Client: The target is the protein component of bacterial ribonuclease P: MKSIYRLKKNYQYNYVYKHSQSVADNYFVLLYTKSNVKQTKFGFSVSKKFGHAVQRNRIRRQMKAAVSGLIDEVKCGYNAIFIPRKSEPYDYATIVDSFRKLLARAEMLQ

The starting binder is a nanobody: EVQLVESGGGLVQAGGSLRLSCVASGISSNLILAAWYRQPPGNERDWVATIGAGNTDYADSVKGRFTVSRDNAKNTLYLQMNSLEPEDTATYYCWDILLSIWGQGTLVTVSS

The predicted pose of the binder on its target:
């Protein structure tokens, strides 16, 4: 995923945690807030309690790939974080479908 | 160590009401970002409601019937369930979103 679309700094994550709206489904939580940034930026929050390191790294890779595939459909001007619910392997198509539906519910799709 | 304990489940007639509680305990416990999920018998866990910093949100199947709330002084998350239907029968779990910690669940059975 291109660096311009990524939340990188701890204070950016903390701001989203404290001020965001949320939508959720069986697989993910999406936290989002409007900001003055030109590009919408995405973070990914995976707790150590989610699973072992291999499982956490796998879901991070899958989430980054899913956002990269959807980025042209996303409105500008948001900071957002995806948070996975379960540690079991996700089917990639399920991740993309969930992300698209959550972004739609957040009114973040063009 | 953070623990979540759900309570308030039981047997109720269709059309009835229940209030579930989820008490968080531990050194760094809080429920700023929390959710309710439910697991019907023989099925996966379904999202019910989320309470965050800026909003509450509900699954379509429970909108208008269920209300999530939080008492920060007591570290307690609530789920008020009204107009219960047999399809609401499930084990209800609370989830701390950031810590990724689940309670052990409380069973709700709605009889027809």
């Amino acid at each position: 995923m291109k660096s311009i679309y990524r939340l990188k700094k701890n204070y950016q994550y903390n701001y989203v945690y404290k001020h965001s709206q949320s939508v959720a489904d069986n697989y993910f939580v999406l936290l989002y807030t409007k900001s003055n940034v030109k590009q919408t930026k995405f973070g990914f929050s995976v707790s150590k309690k989610f699973g072992h390191a291999v499982q956490r790294n796998r879901i991070r890779r899958q989430m980054k790939a899913a956002v990269s595939g959807l980025i042209d459909e996303v409105k500008c001007g948001y900071n957002a974080i995806f948070i996975p619910r379960k540690s079991e392997p996700y089917d990639y198509a399920t991740i993309v479908d969930s992300f698209r539906k959550l972004l739609a519910r957040a009114e973040m799709l063009q | 160590e953070v623990q979540l304990v759900e309570s308030g489940g039981g047997l109720v007639q269709a059309g009835g009401s229940l209030r579930l509680s989820c008490v968080a305990s531990g050194i760094s416990s809080n429920l700023i970002l929390a959710a309710w999920y439910r697991q019907p018998p023989g099925n996966e866990r379904d999202w019910v409601a989320t309470i965050g910093a800026g909003n509450t949100d509900y699954a379509d199947s429970v909108k208008g019937r269920f209300t999530v709330s939080r008492d920060n002084a007591k570290n307690t998350l609530y789920l008020q369930m009204n107009s219960l239907e047999p399809e609401d029968t499930a084990t209800y779990y609370c989830w701390d979103i950031l810590l990724s910690i689940w309670g052990q669940g409380t069973l709700v059975t709605v009889s027809s």

Where does it sit?

Consultant: It covers the target's helical Y17 to H19, strand residues including S22, V29, L31 and I83, and loops carrying S20, D25, N26, S47, R85 and K86, and it reaches R105 on another helix. Numbering is sequential along each chain, with no antibody scheme. All structures and outcomes here come from computed predictions, not measured affinities.

Client: What does the binder's S100E do? This CDR3 serine only grazes the target's S47, K49 and R85.

Consultant: It is expected to reduce affinity. Glutamate hydrogen-bonds to the target's S47, but the binder's A53 and I97 lose their packing on K18 and I83, which may outweigh the gain.

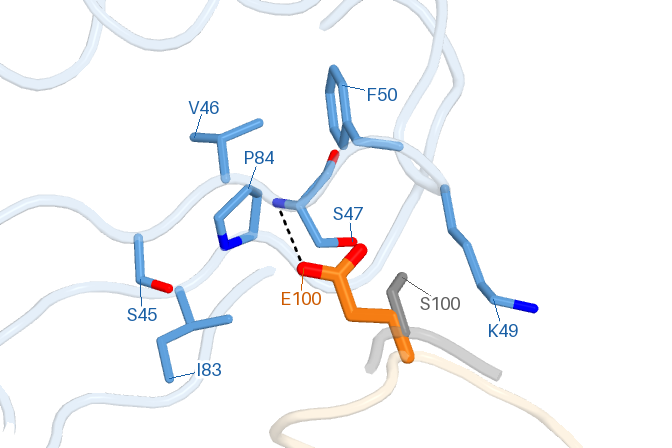
S100E near target S47 and K49, with the old side chain gray, the new one orange and target residues blue. Here and below, any dashes link polar atoms that lie close in one sampled model; the description keeps to bonds found in a majority of the models.

Client: And T50Q with L98S? T50 in CDR2 brushes the target's S22 and A24, while L98 in CDR3 rests on its Y17.

Consultant: The pair is far inferior by the score, with no reliable pose. Serine may give up useful hydrophobic contact, though either mutation could be responsible.

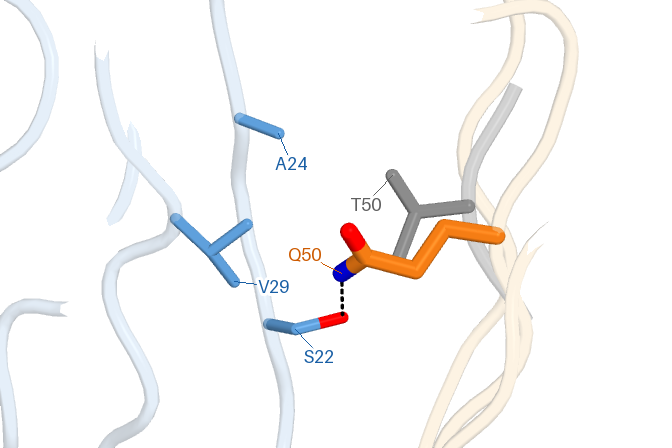
T50Q beside target S22, A24 and V29.

Client: How about L98D with L99Y? Besides L98's contact with target Y17, L99's backbone hydrogen-bonds to target S47.

Consultant: They are predicted to destabilize the complex severely, leaving its arrangement uncertain. A charge against an aromatic ring could be costly, as could the bulkier tyrosine.

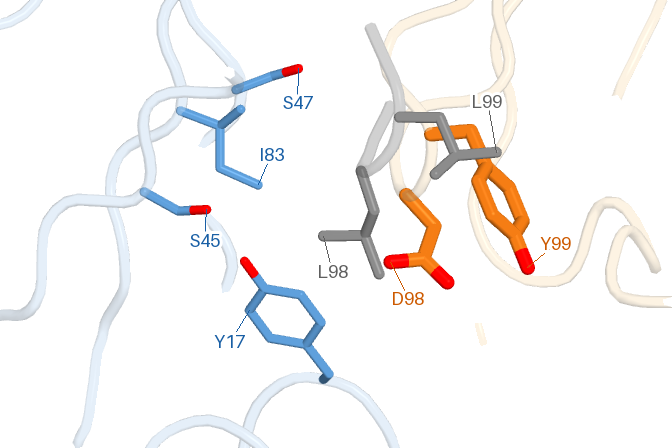
L98D and L99Y with target Y17, S47 and I83.

Client: Suppose G54Q accompanies S100E. G54 in CDR2 makes a backbone hydrogen bond with target S20, and S100 lightly touches the S47 region.

Consultant: Predicted binding is about unchanged, so the starting design stays. Q54 keeps that bond and packs along the target's H19 to Q21, while E100 bonds to S47 and I97 again loses I83. Since S100E alone scores worse, glutamine probably compensates.

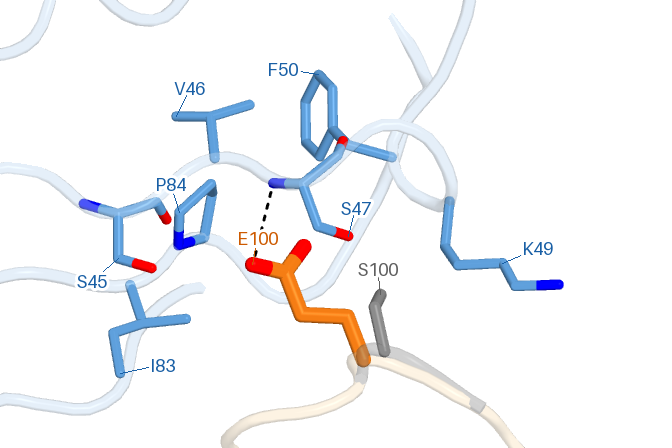
S100E among target S47, K49 and I83.

Client: What about A53L with L98M? A53 in CDR2 lies against the target's K18 and H19, and L98 against Y17.

Consultant: That is expected to hurt badly, and no dependable pose emerges. Leucine may crowd the target helix, or flexible methionine may fit Y17 less well.

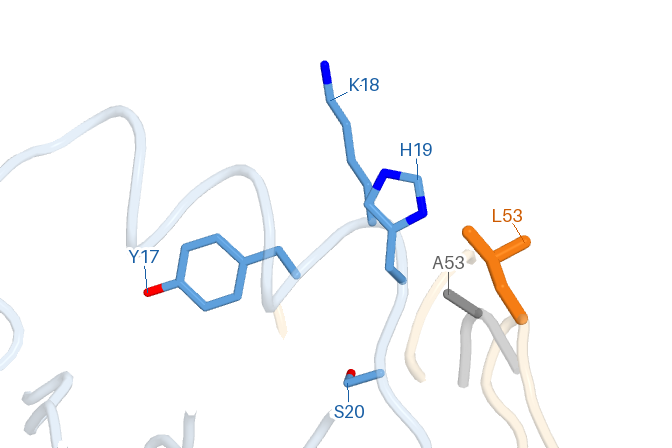
A53L beside target Y17 to S20.

Client: And T50K with A53H? T50 skims target S22 and A24, and A53 meets K18 and H19.

Consultant: A large drop in affinity is expected, again without a trustworthy pose. Both side chains grow, so crowding is plausible.

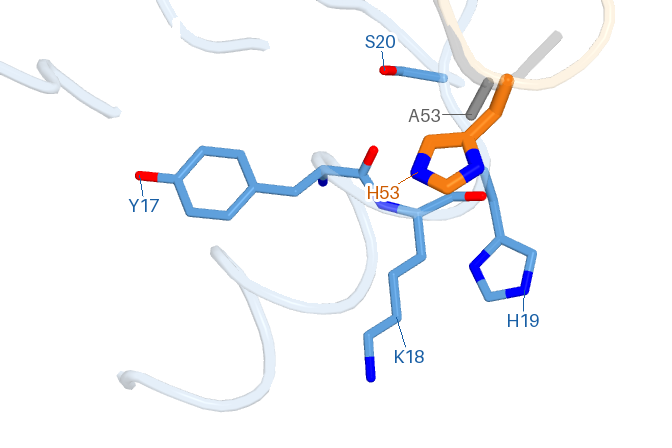
A53H near target K18 and H19, overlaid on the earlier design's pose.

Client: What of I101L, where the CDR3 isoleucine scarcely reaches target K49?

Consultant: It is equivalent by the score and is not kept. Leucine makes the same marginal contact, so the exact shape seems unimportant.

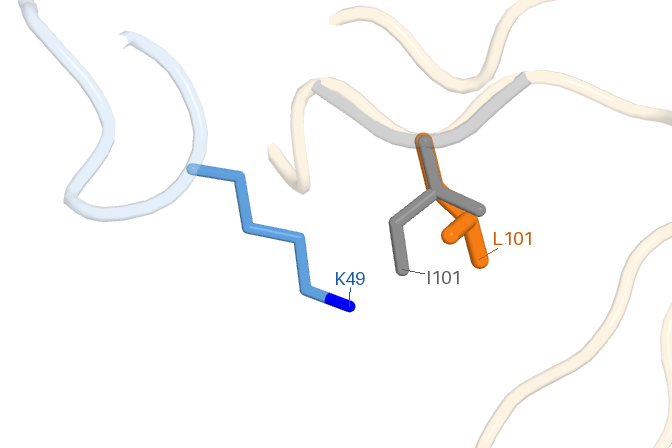
I101L next to target K49.

Client: N55 in CDR2 packs on the target's Q21 and hydrogen-bonds to both backbone and side chain of S22. What does N55S do?

Consultant: It is predicted to diminish binding. Serine keeps the packing but loses both bonds, and the binder's G54 loses its bond to S20. The longer amide probably secures this loop against the target strand.

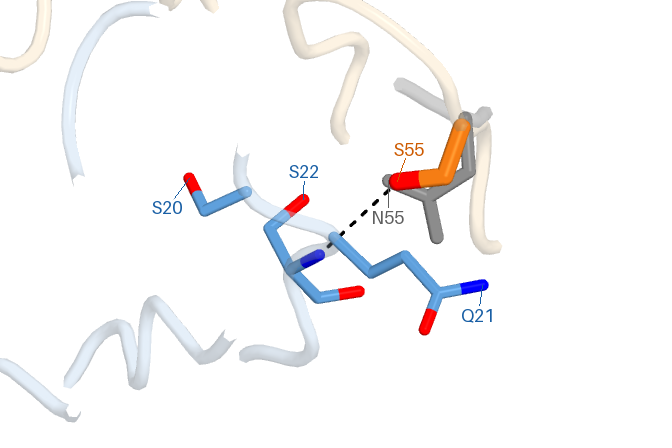
N55S alongside target S20, Q21 and S22.

Client: How does A53L fare with I101T? A53 contacts target K18 and H19, while I101 just grazes K49.

Consultant: The design is much inferior by the score, and its placement is unresolved. Every design enlarging A53 to leucine or histidine shares that fate, suggesting limited room, although none tests it alone.

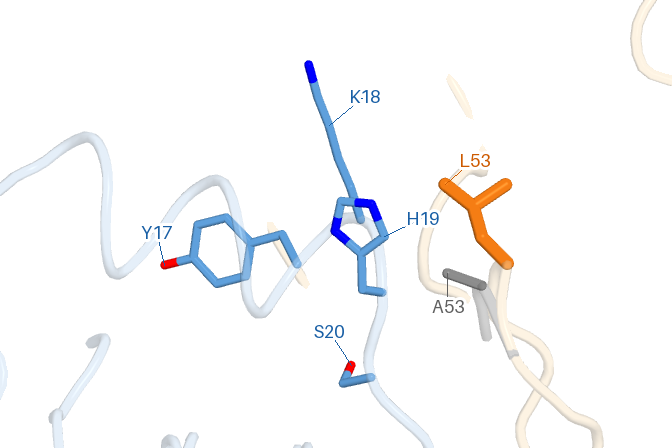
A53L against target K18 and H19.

Client: What about G54R, at the glycine whose backbone bonds to target S20?

Consultant: It is expected to enhance affinity, making this the best design so far. Arginine keeps that bond, packs on the target's H19 and S20, and hydrogen-bonds to the H19 backbone. As with glutamine, a long polar side chain seems to use surface that glycine leaves uncovered.

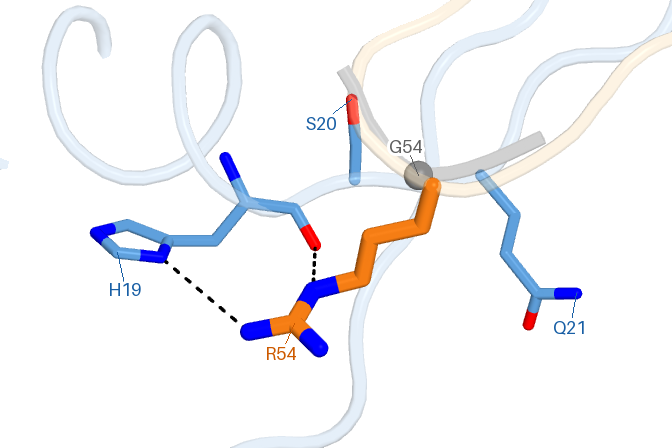
G54R with target H19, S20 and Q21.

Client: With R54 in place, what do A53P and S100N do? A53 sits on target K18 and H19, and S100 brushes S47 and K49.

Consultant: Together they are predicted to stabilize the complex, and both carry forward. Proline preserves the packing and may stiffen CDR2. Asparagine hydrogen-bonds to the target's S47 and packs on K49, though L99's backbone bond to S47 goes. Either mutation could supply the gain.

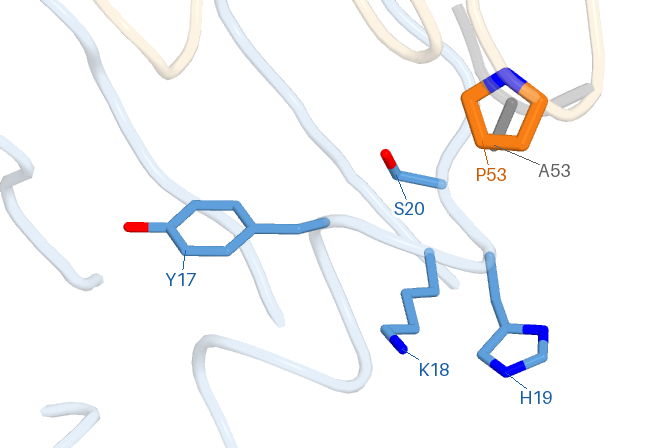
A53P beside target K18 and H19.

Client: D57 in CDR2 forms a salt bridge with target R105. What happens with D57N?

Consultant: It is expected to hurt. Asparagine still hydrogen-bonds to R105 and adds contacts with the target's V23 and S22 backbone, but these apparently cannot replace the charge pairing.

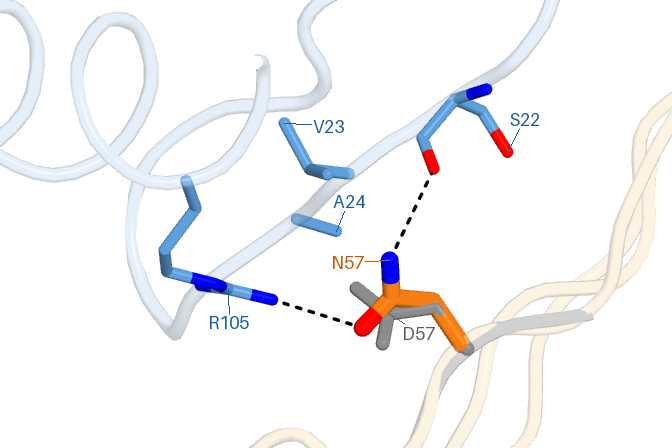
D57N near target S22, V23 and R105.

Client: And G52N with D57N? G52 in CDR2 hardly touches target S22, and D57 pairs with R105.

Consultant: That is predicted to diminish binding sharply. N52 reaches the target's S20 backbone and Q21, but N57 no longer bonds to R105, and P53 loses H19. The outcome is worse than for D57N alone, so a side chain at 52 may displace the loop.

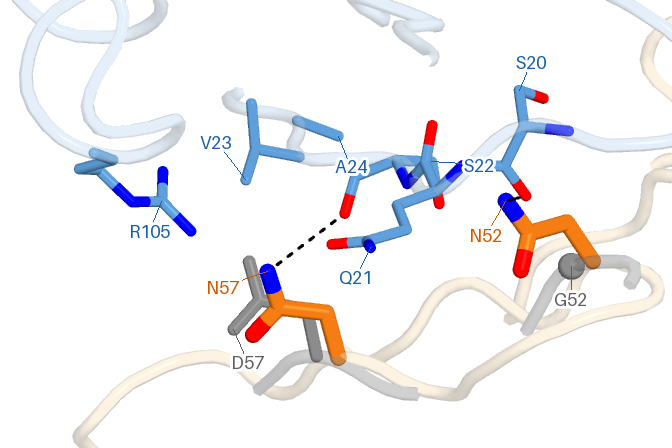
G52N and D57N with target S20 to A24 and R105.

Client: What if D57N, at that same salt bridge, comes with I32R? I32 in CDR1 has no lasting target contact.

Consultant: Affinity is expected to stay about level with the best design so far, so neither is kept. N57 makes the same contacts as it does alone, and R32 has no steady partner. Arginine seems to offset the loss, but the contacts do not show how.

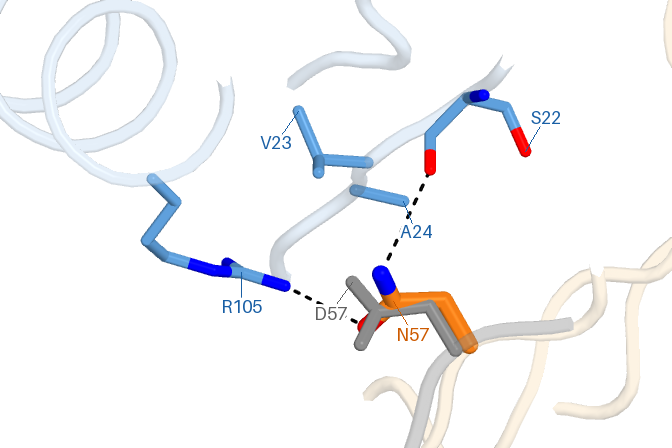
D57N between target S22 and R105.

Client: How about L33H with L99K? L33 in CDR1 packs on the target's Y17 and L31, and L99 now only skims K49.

Consultant: This design is superior by the score and becomes the best design so far. Histidine still packs on target L31 and adds hydrogen bonds to S20 and the Y17 backbone, while K99 stays peripheral. A ring with polar atoms plausibly suits this partly hydrophobic spot, though the two mutations are not separated.

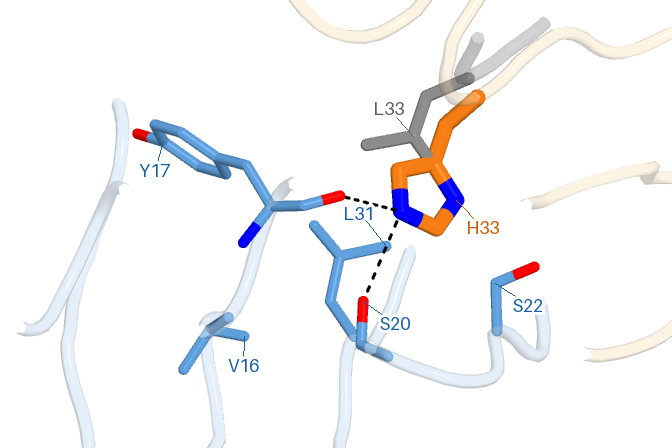
L33H among target Y17, S20 and L31.

Client: From there, what do I97L and L98T do? I97 in CDR3 lies on the target's V29 and I83, and L98 on Y17.

Consultant: They are expected to reduce affinity greatly. T98 still touches Y17, but L97 loses I83. The binder's W95 also loses V29, N100 its bond to S47, and E44 its salt bridge with K86. Reshaping this hydrophobic patch seems to shift the wider interface.

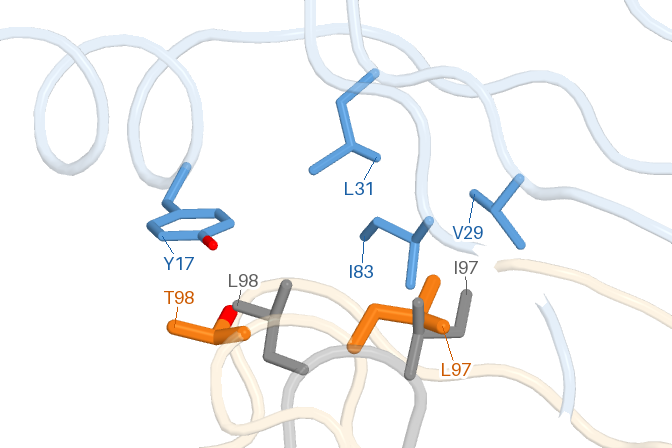
I97L and L98T facing target Y17, V29 and I83.

Client: And reverting with H33L and N100S? H33 bonds to target Y17 and S20, and N100 to S47.

Consultant: The reversal is predicted to destabilize the complex. Leucine packs on the target's Y17 and L31, and serine merely brushes S47 and K49. The lost hydrogen bonds are a likely cause, though each position's share is unknown.

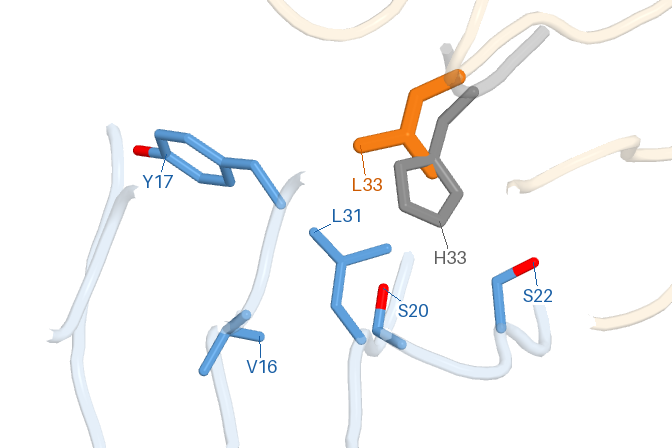
H33L near target Y17, S20 and L31.

Client: What about H33Y with G52N? H33 engages target Y17, S20 and L31, while G52 now has no stable contact.

Consultant: The pair is inferior by the score. Tyrosine keeps those partners and N52 bonds to target S22, but P53 loses K18 and I97 loses I83. The added bulk may push neighbors out of position.

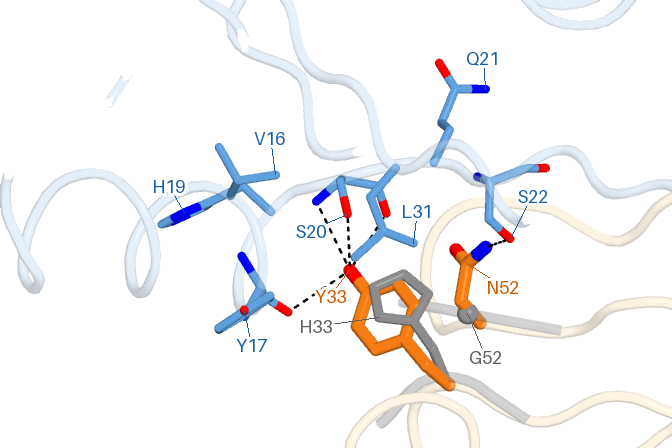
H33Y and G52N with target Y17, S20, S22 and L31.

Client: And G52N with D57N on the best design so far, where G52 has no steady partner and D57 pairs with target R105?

Consultant: They are expected to hurt severely, and no credible pose results. As before, crowding the loop while removing its charge pair could be the reason.

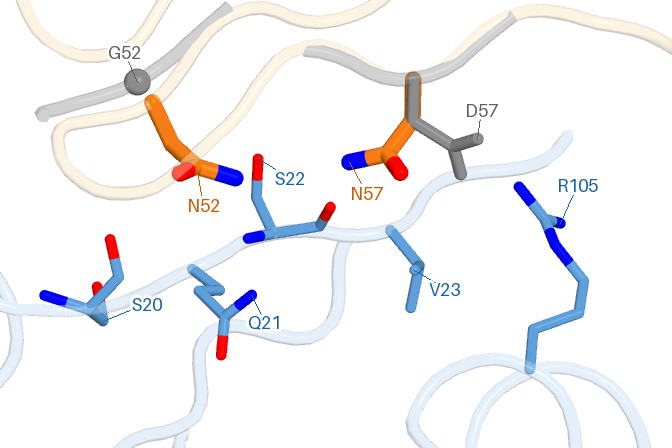
G52N and D57N near target S22 and R105, overlaid on the earlier design's pose.

Client: Which design is best overall?

Consultant: The one carrying L33H, A53P, G54R, L99K and S100N. It is far superior to the start by the score, with a confidently predicted interface: EVQLVESGGGLVQAGGSLRLSCVASGISSNLIHAAWYRQPPGNERDWVATIGPRNTDYADSVKGRFTVSRDNAKNTLYLQMNSLEPEDTATYYCWDILKNIWGQGTLVTVSS

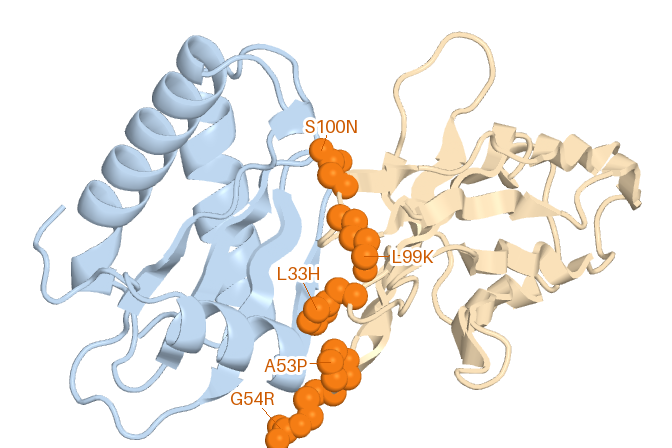
The final complex, with the target pale blue, the binder pale orange and side chains that differ from the start as orange spheres.

Client: What does this target want from a binder?

Consultant: The predictions favor hydrophobic W95, I97 and L98 against the target's V29, I83 and Y17, bordered by hydrogen bonds from H33 to Y17 and S20, N55 to S22, and N100 to S47. They favor a compact residue at binder position 53, a long polar one at 54, and an aspartate at 57 facing target R105.

The binder's framework also carries the modelled interface: Y37, D46 and W47 engage the target's D25 and N26, W102 packs on R85, and E44 pairs with K86. These positions are untested.

The predictions argue against shortening N55, neutralizing D57 or introducing glutamate at 100 on its own. They also disfavor designs that enlarge 50 or 52, put leucine or histidine at 53, or replace L98, though those mutations only appear in pairs. A new contact seems to help little when it costs established ones.